User: The target is a STAS/SEC14 domain-containing protein from Oceanicaulis. Its site mixes greasy phenylalanine, valine and proline side chains with glutamines and loop backbone, so a binder faces the problem of covering nonpolar surface without stranding polar groups.

Target sequence: MPEIGVLRYNITGLETNAETEPGLVNICRRLEAEPQWTGVLFDHSQSQISYTLAEFSERVDYAIKHFPRRVKIAYVFNPQTFVVSARASKLLSSSGIQAQAFPNAKDALDYLVSTENWVRRA

Starting antibody Fv: VH: EVQLVQSGAEVKKPGSSVKVSCKASGYTFTNNYIHWVRQAPGQGLEWIGEINPENGQTNYNQKFKDRATLTVDKSTSTAYMELSSLRSEDTAVYYCARLFVDTEEMRLYTIWGQGTLVTVSS VL: DIQMTQSPSSVSASVGDRVTITCKASQGILDAVAWYQQKPGKSPKLLIYAADNRQSGVPSRFSDSGSGTDFTLTISSLQPEDFATYFCQQLLNGQTTFGGGTKVEIK

Co-folded model of the target and the binder:
């Protein structure tokens, strides 16, 4: 979605750490090299998650260290990915990265392209 | 109102198959996974598997992988669980269930079917 | 597979007692645990999930705690309507599993 400065990642099926960890590293390198990207959308609406607490923590810590502060992060969840997506967005937000979790892509994209603070739909 | 209504009780002989239906109403059927869980008399809950109604993707408990088949019919908003090569230890109440997220409260909740008793006896 | 080991299998208690039920996951699951109540002949009912996300209408005497592998459900002052079987469930992945259950009975 280059016209709005958003990288969108549609994840399907069972998510394992082996499948997603290399992608996160590549995403961070791309964001450093290509400053036009101001938002990242992780769409987990069609996936399941299968990684440990240690793997989850490692992914969050990597994002906190390497994601540029100019970049907003949005997660799109389904009921099975809701708990993990909500936890990830809260940890990232507590560390100064703009991040939120949404039930649909429309609200996520509105958040990512907004220049103002988004009030979470609750 | 969101509802999951299951087919009626069945009595089966060892070696036969059973197909339990779960009709969904009050929500968009294809939006998320339907889970199947069973409970033998006086016992705990045992997860059989899940199906994504949008694309038919399934995940099975390894114990049931060779005997259970989960399917959906989008036109009738109905999920099916078929268990083959029945044995007496398959006597149980079979439930379908779905997770939801209440987007106003950002809260997970569950809806369960009423259960279907399957009795396997000679 | 993430195995959920639940204890005790049963508890005899009186109205007003404090009841504690534990679940242990075979590997770390964050705080991704759910607790269900099931009465005889009924479907399970979600009570609490993921660190104090209590369902609408669930009394404040129900609380949960824990993260990683060790989780507890506590009923601070048992009421007559709380005599039921309780289950934990991991919510981390699609190979979801339940604890063996804890039956809370009248003493």

Numbering runs sequentially along each chain. Where does the Fv sit?

Model: Every structure and binding effect here is a computational prediction, not a measurement. Heavy-chain CDR-H3 lies against target F77, P79, F82 and P103, while heavy-chain H35, E50 and N52 hydrogen-bond to target Q80, Q48 and Q46, respectively. The light chain meets target S50, L53, F56 and V83. This design is the first running best.

User: Does heavy-chain T103I/R107K with light-chain Y49F/N93S sacrifice binding strength?

Model: Yes, predicted strength falls. Originally, heavy-chain T103 rests on target P103 and heavy-chain R107 grazes target F82, while light-chain Y49 and N93 meet target V83 and S50. The variant has no reliable pose, so its contacts are unknown and no single mutation can be blamed.

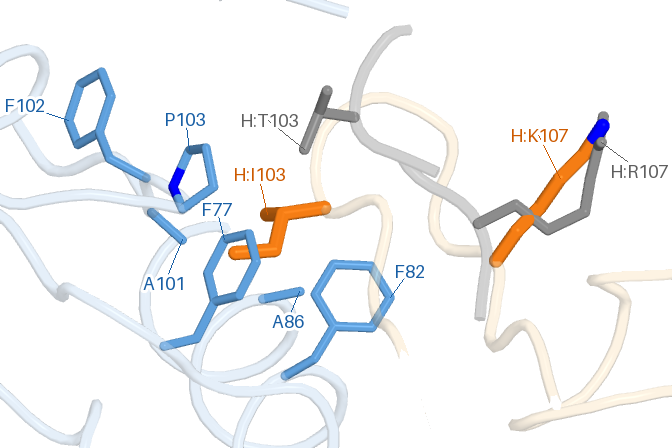
Heavy-chain T103I/R107K overlaid on the earlier pose near target F77, F82 and P103, with old side chains gray, new ones orange and target residues blue. Throughout, dashed lines are the polar contacts of just the one model drawn; some don't hold up in repeat predictions, and the text doesn't count them.

User: How would light-chain G94L change the interaction with the target?

Model: It would weaken it, by prediction. This CDR-L3 glycine just brushes target Q48 and I49, and the leucine variant cannot be placed with confidence. A large side chain may not fit there, or the loop may depend on glycine's flexibility.

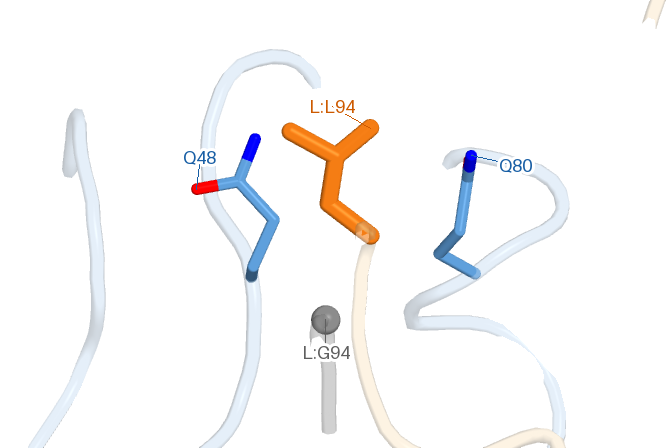
Light-chain G94L beside target Q48 and Q80.

User: Heavy-chain R107Y with light-chain L30R: good idea or bad idea for binding?

Model: Bad idea; predicted binding drops sharply. Heavy-chain R107 hardly reaches target F82, whereas light-chain L30, in CDR-L1, sits against target L53 and F56. Putting a charge on that nonpolar patch could be costly, but no dependable pose emerges and the mutations are not separated.

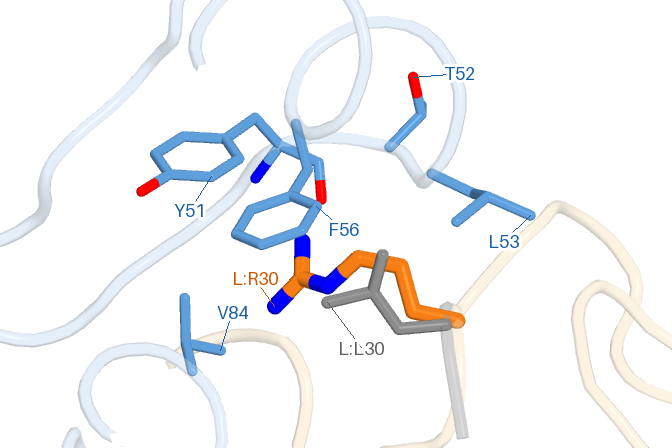
Light-chain L30R overlaid on the earlier pose near target L53, F56 and V84.

User: What's heavy-chain N32I/N52A/T103F with light-chain G94Y likely to do to binding?

Model: Likely diminish it, the prediction says. Heavy-chain N32 and T103 start against target P79 and P103. Alanine cannot keep the side-chain hydrogen bond from heavy-chain N52 to target Q46, and light-chain position 94 again gains bulk near target Q48 and I49. Either could matter, though the new contacts are unresolved.

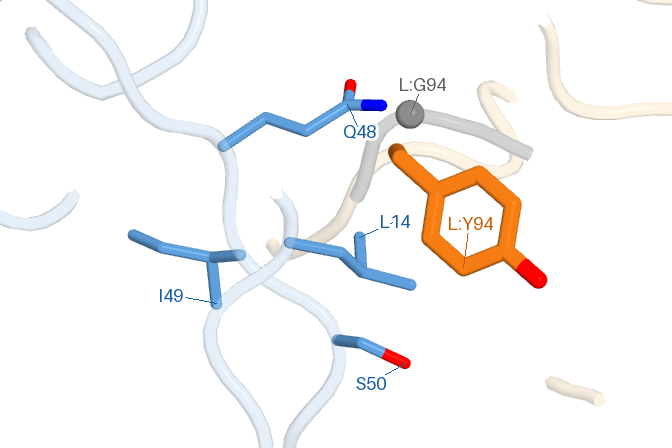
Light-chain G94Y with target L14, Q48, I49 and S50.

User: Does heavy-chain F100Y/T103E sacrifice binding strength?

Model: No, predicted strength is about preserved. In CDR-H3, either ring at position 100 only skims target P79, and glutamate at 103 leans on target P103 as threonine does. The added polarity seems tolerated without bringing a gain, so the start remains the running best.

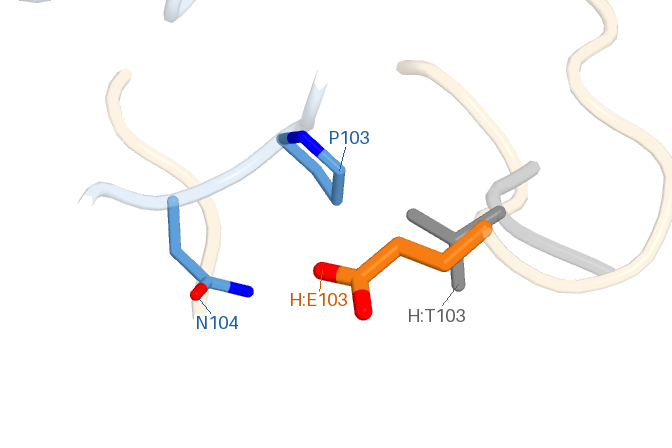
Heavy-chain T103E beside target P103 and N104.

User: How would light-chain Y49R/G94K change the interaction?

Model: It is predicted to weaken it. Light-chain Y49, a framework residue, covers target V83, and light-chain G94 lies at the edge of target Q48 and I49. Long cations may suit neither spot, but there is no trustworthy pose to check that against.

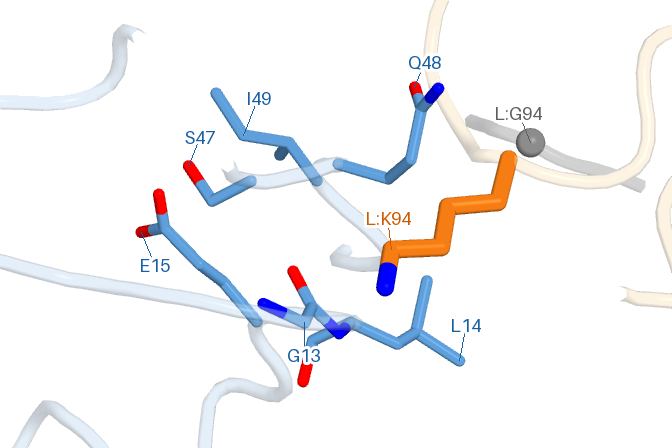
Light-chain G94K overlaid on the earlier pose near target L14, Q48 and I49.

User: Heavy-chain N32D/L108I: good idea or bad idea?

Model: Bad idea; computed binding drops. Both original residues touch target P79, and heavy-chain L108 also meets target F82. A charge beside proline or altered branching could disturb this nonpolar contact, although the variant's placement is too uncertain to tell.

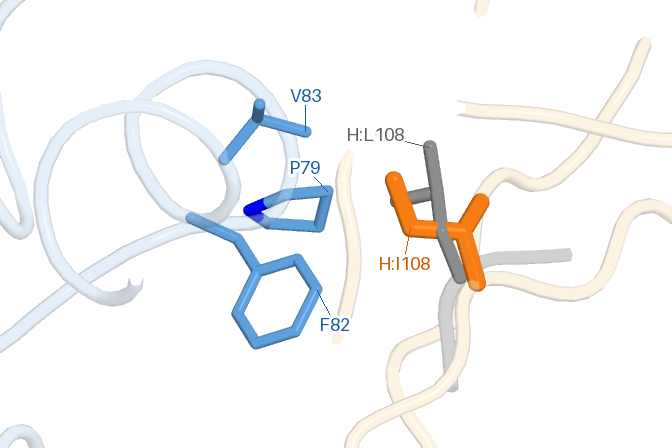
Heavy-chain L108I with target P79, F82 and V83.

User: What's heavy-chain Y33V/L99R likely to do to binding?

Model: Likely nothing much, as modelled. Valine keeps the tyrosine's contact with target Q80 but loses target Q48. Arginine only grazes target P79 and Q80, where leucine packs, and heavy-chain H35 loses its hydrogen bond to target Q80. The contacts don't explain why these losses cost so little.

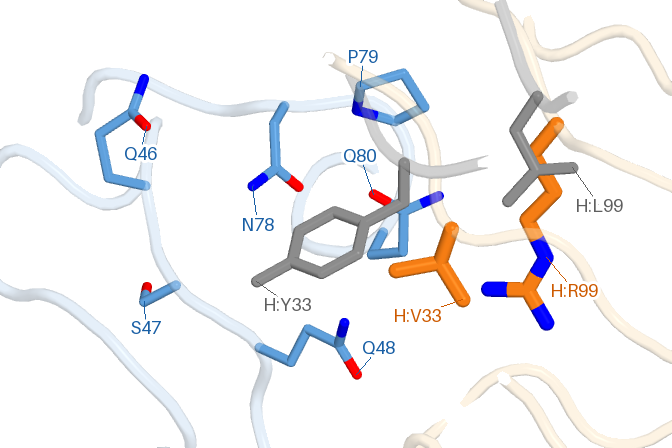
Heavy-chain Y33V/L99R near target Q48, P79 and Q80.

User: Does heavy-chain E54Y sacrifice binding strength?

Model: Yes, a great deal of predicted strength is lost. This CDR-H2 glutamate makes only glancing contact with target Q46, and the tyrosine variant has no credible pose. The mutation acts alone here, yet so slight a contact doesn't account for so large a loss.

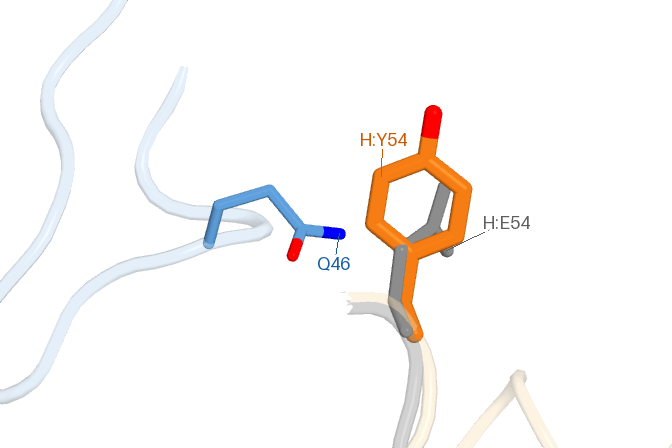
Heavy-chain E54Y overlaid on the earlier pose beside target Q46.

User: How would heavy-chain E50T with light-chain L30Y change the interaction?

Model: It likely wouldn't change its predicted strength. The shorter threonine gives up glutamate's hydrogen bond to target Q48, and heavy-chain M106 slips off target F82. Tyrosine keeps leucine's contacts with target L53 and F56, reaches target L91 and hydrogen-bonds to target S57. Gains and losses may cancel, and the start is still the running best.

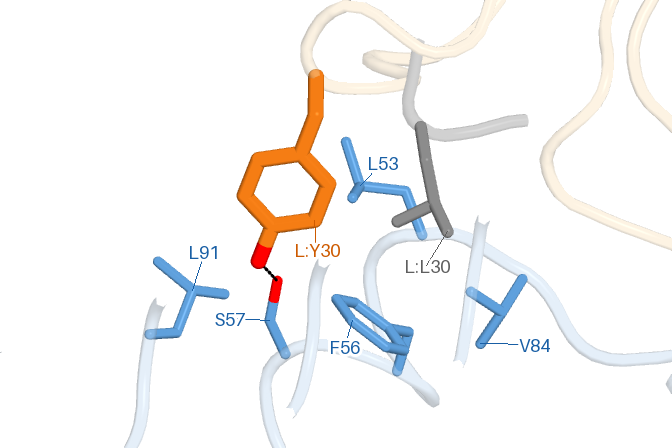
Light-chain L30Y with target L53, F56, S57 and L91.

User: Light-chain L92F: good idea or bad idea for binding?

Model: Good idea, predicted affinity rises. This CDR-L3 leucine scarcely reaches target I49, Y51 and V84, whereas phenylalanine settles against target Y51, T52, L53 and V84. The broad ring probably fills space that leucine leaves open. Light-chain L30 also gains target R87, while heavy-chain M106 loses target F82 and light-chain N93 loses target S50. This variant becomes the running best.

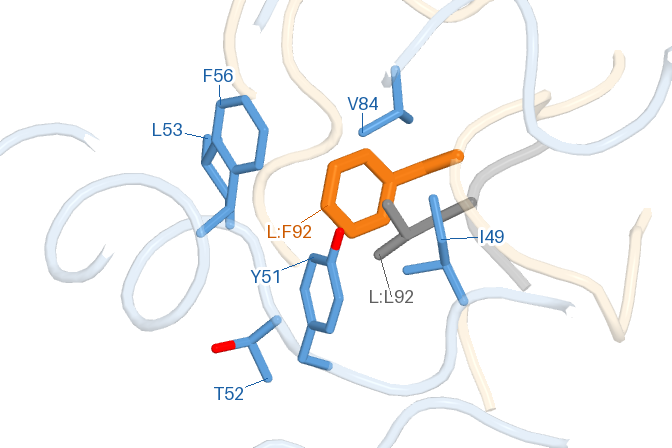
Light-chain L92F among target Y51, T52, L53 and V84.

User: What's heavy-chain M106L likely to do to binding?

Model: Likely nothing, by prediction. Methionine lies on target F77, while leucine meets target F82 and P103 instead, and light-chain Y49 loses target V83. This looks like one nonpolar contact traded for another, and the running best keeps methionine.

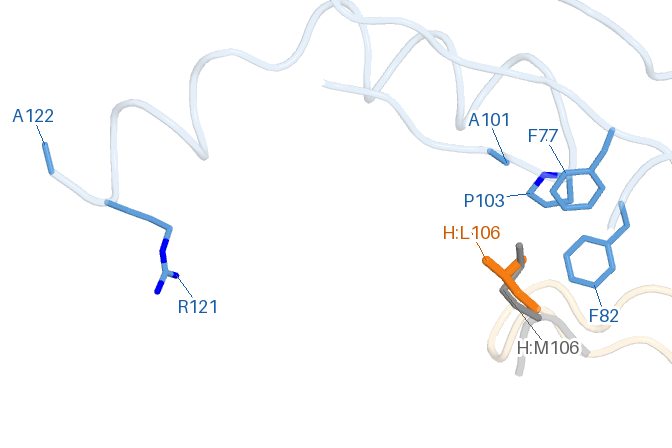
Heavy-chain M106L with target F77, F82 and P103.

User: Does light-chain A50S sacrifice binding strength?

Model: No, modelled strength stays about level. Both small side chains in CDR-L2 sit at the fringe of target V83, so the hydroxyl apparently has little to engage. The mutation is not carried forward.

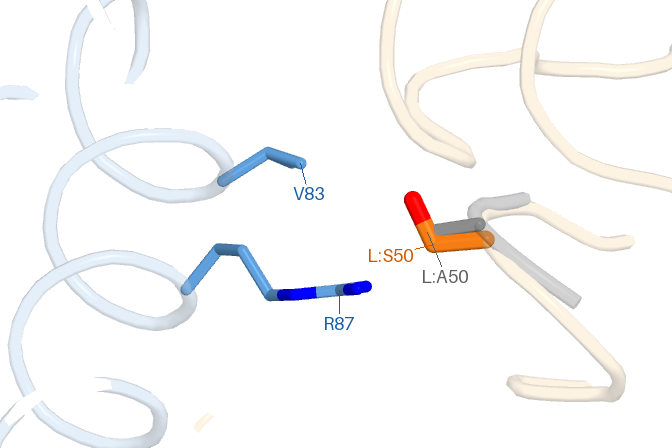
Light-chain A50S near target V83 and R87.

User: How would light-chain N93H/T96R change the interaction?

Model: Little change in strength is predicted. Histidine trades asparagine's contact with target I49 for packing and a backbone hydrogen bond at target S50. Threonine has no steady contact, but the longer arginine reaches target Q80 and bonds to its backbone. Heavy-chain Y33 and N59 gain target N78 and Q48, and light-chain F92 gains target F56. Why these additions bring no advance is unclear, and the running best stands.

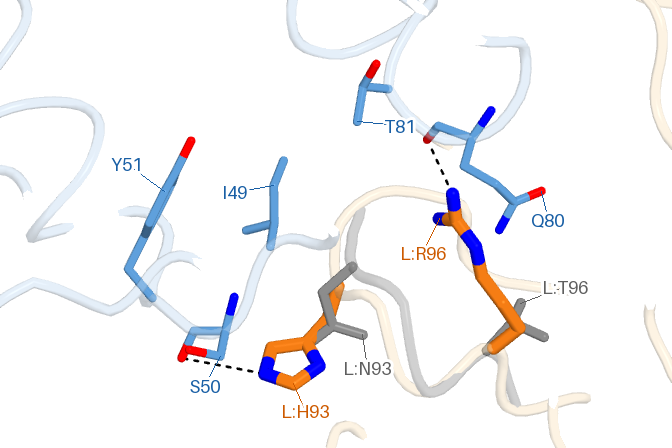
Light-chain N93H/T96R with target I49, S50 and Q80.

User: Light-chain G28L/N93E: good idea or bad idea?

Model: Bad idea; predicted binding falls steeply. Light-chain G28 brushes target L53, and light-chain N93 rests on target I49. Replacing glycine might strain CDR-L1, or a carboxylate might sit poorly against the target loop. Without a reliable pose, both remain guesses.

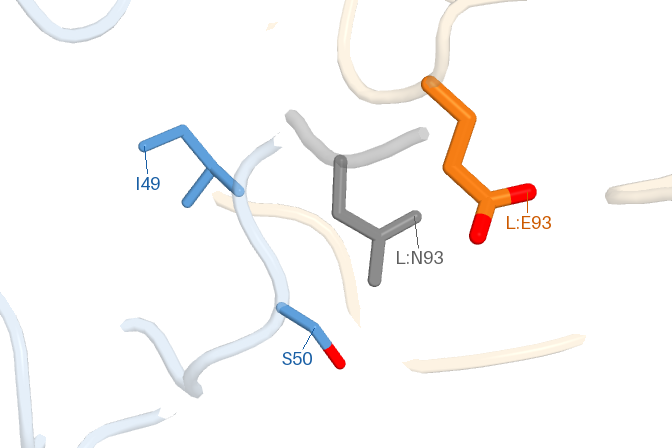
Light-chain N93E beside target I49 and S50.

User: What's heavy-chain T103E/R107M with light-chain N93H/T96R likely to do to binding?

Model: Likely enhance it, according to the prediction, and this becomes the running best. Heavy-chain E103 stays on target P103, and heavy-chain M107 skims target F82 as arginine does. Light-chain position 93 shifts from target I49 to S50, and light-chain R96 again bonds to the backbone of target Q80.

Heavy-chain Y33 leaves target Q48 and Q80 to hydrogen-bond with target N78, heavy-chain Q57 bonds to the backbone of target Q46, and heavy-chain H35 loses its bond to target Q80. Only heavy-chain R107M is untried before, but the combination is also new, so no single mutation earns the credit.

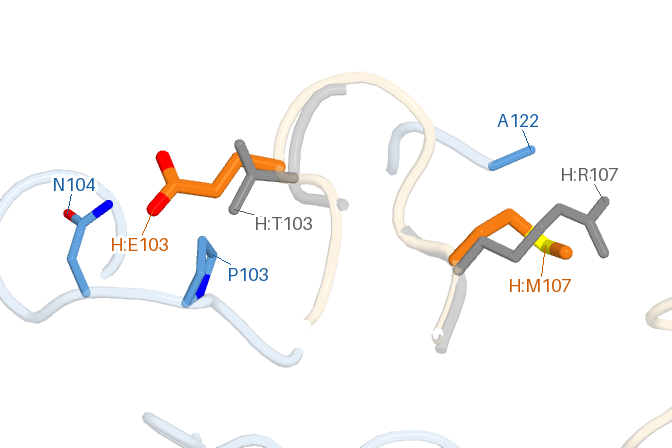
Heavy-chain T103E/R107M near target P103, N104 and A122.

User: Does heavy-chain T110I with light-chain G94A sacrifice binding strength?

Model: No, predicted strength improves, and both mutations join the running best. Heavy-chain position 110 has no steady target contact either way. Light-chain A94 keeps glycine's backbone-to-backbone hydrogen bond with target I49, loses its bond to target Q80 and adds packing on target Q48. Heavy-chain Y33 returns from target N78 to Q48 and Q80, and heavy-chain E50 switches its hydrogen bond from target Q80 to Q48. A methyl may fit where larger groups do not, though those variants have a different background and alanine is not tested alone.

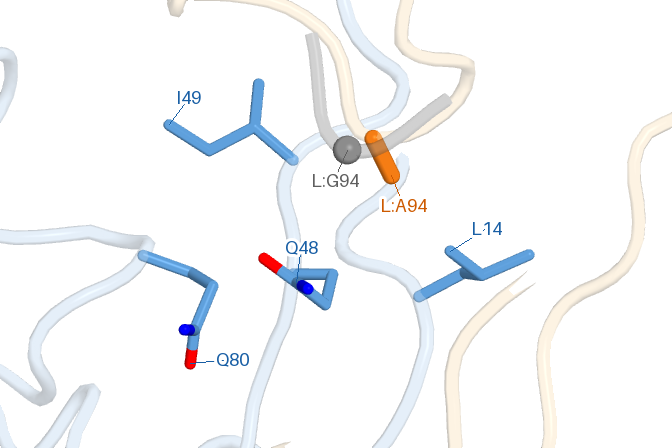
Light-chain G94A with target Q48, I49 and Q80.

User: Which design is best overall?

Model: That latest variant, with predicted binding far better than the start's and a moderately confident interface. It carries heavy-chain T103E/R107M/T110I and light-chain L92F/N93H/G94A/T96R.

Final sequence: VH: EVQLVQSGAEVKKPGSSVKVSCKASGYTFTNNYIHWVRQAPGQGLEWIGEINPENGQTNYNQKFKDRATLTVDKSTSTAYMELSSLRSEDTAVYYCARLFVDEEEMMLYIIWGQGTLVTVSS VL: DIQMTQSPSSVSASVGDRVTITCKASQGILDAVAWYQQKPGKSPKLLIYAADNRQSGVPSRFSDSGSGTDFTLTISSLQPEDFATYFCQQLFHAQRTFGGGTKVEIK

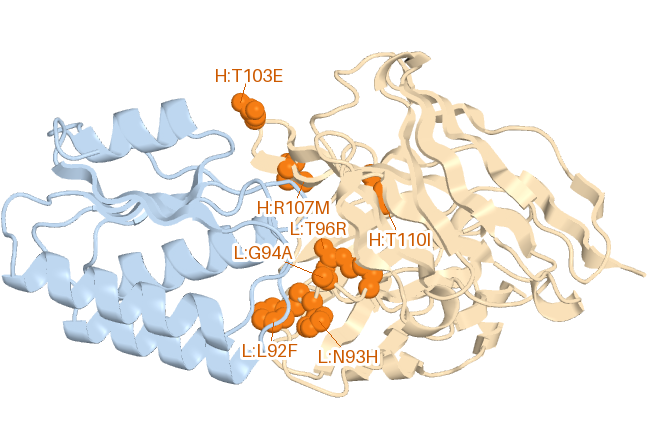
The whole final complex, with the target pale blue, the binder pale orange and side chains that differ from the start as orange spheres.

User: What does this target want from a binder?

Model: The predictions favor nonpolar cover on two patches. Heavy-chain L99, V101, M106 and L108 share target F77, P79, F82 and P103. Light-chain L30, Y49 and F92 cover the region around target L53, F56, V83 and V84, and the aromatic ring at light-chain 92 is the only gain traced to one mutation.

For the polar loops, they favor hydrogen-bond partners: heavy-chain E50 and N52 for target Q48 and Q46, and light-chain R96 for the backbone of target Q80. Heavy-chain Y33 and light-chain H93 pack alongside, and a small residue at light-chain 94 pairs backbones with target I49.

They disfavor bulk at light-chain 94 and tyrosine at heavy-chain 54. Less certainly, since other mutations accompany them, they disfavor arginine at light-chain 30 or 49 and acidic residues at heavy-chain 32 or light-chain 93.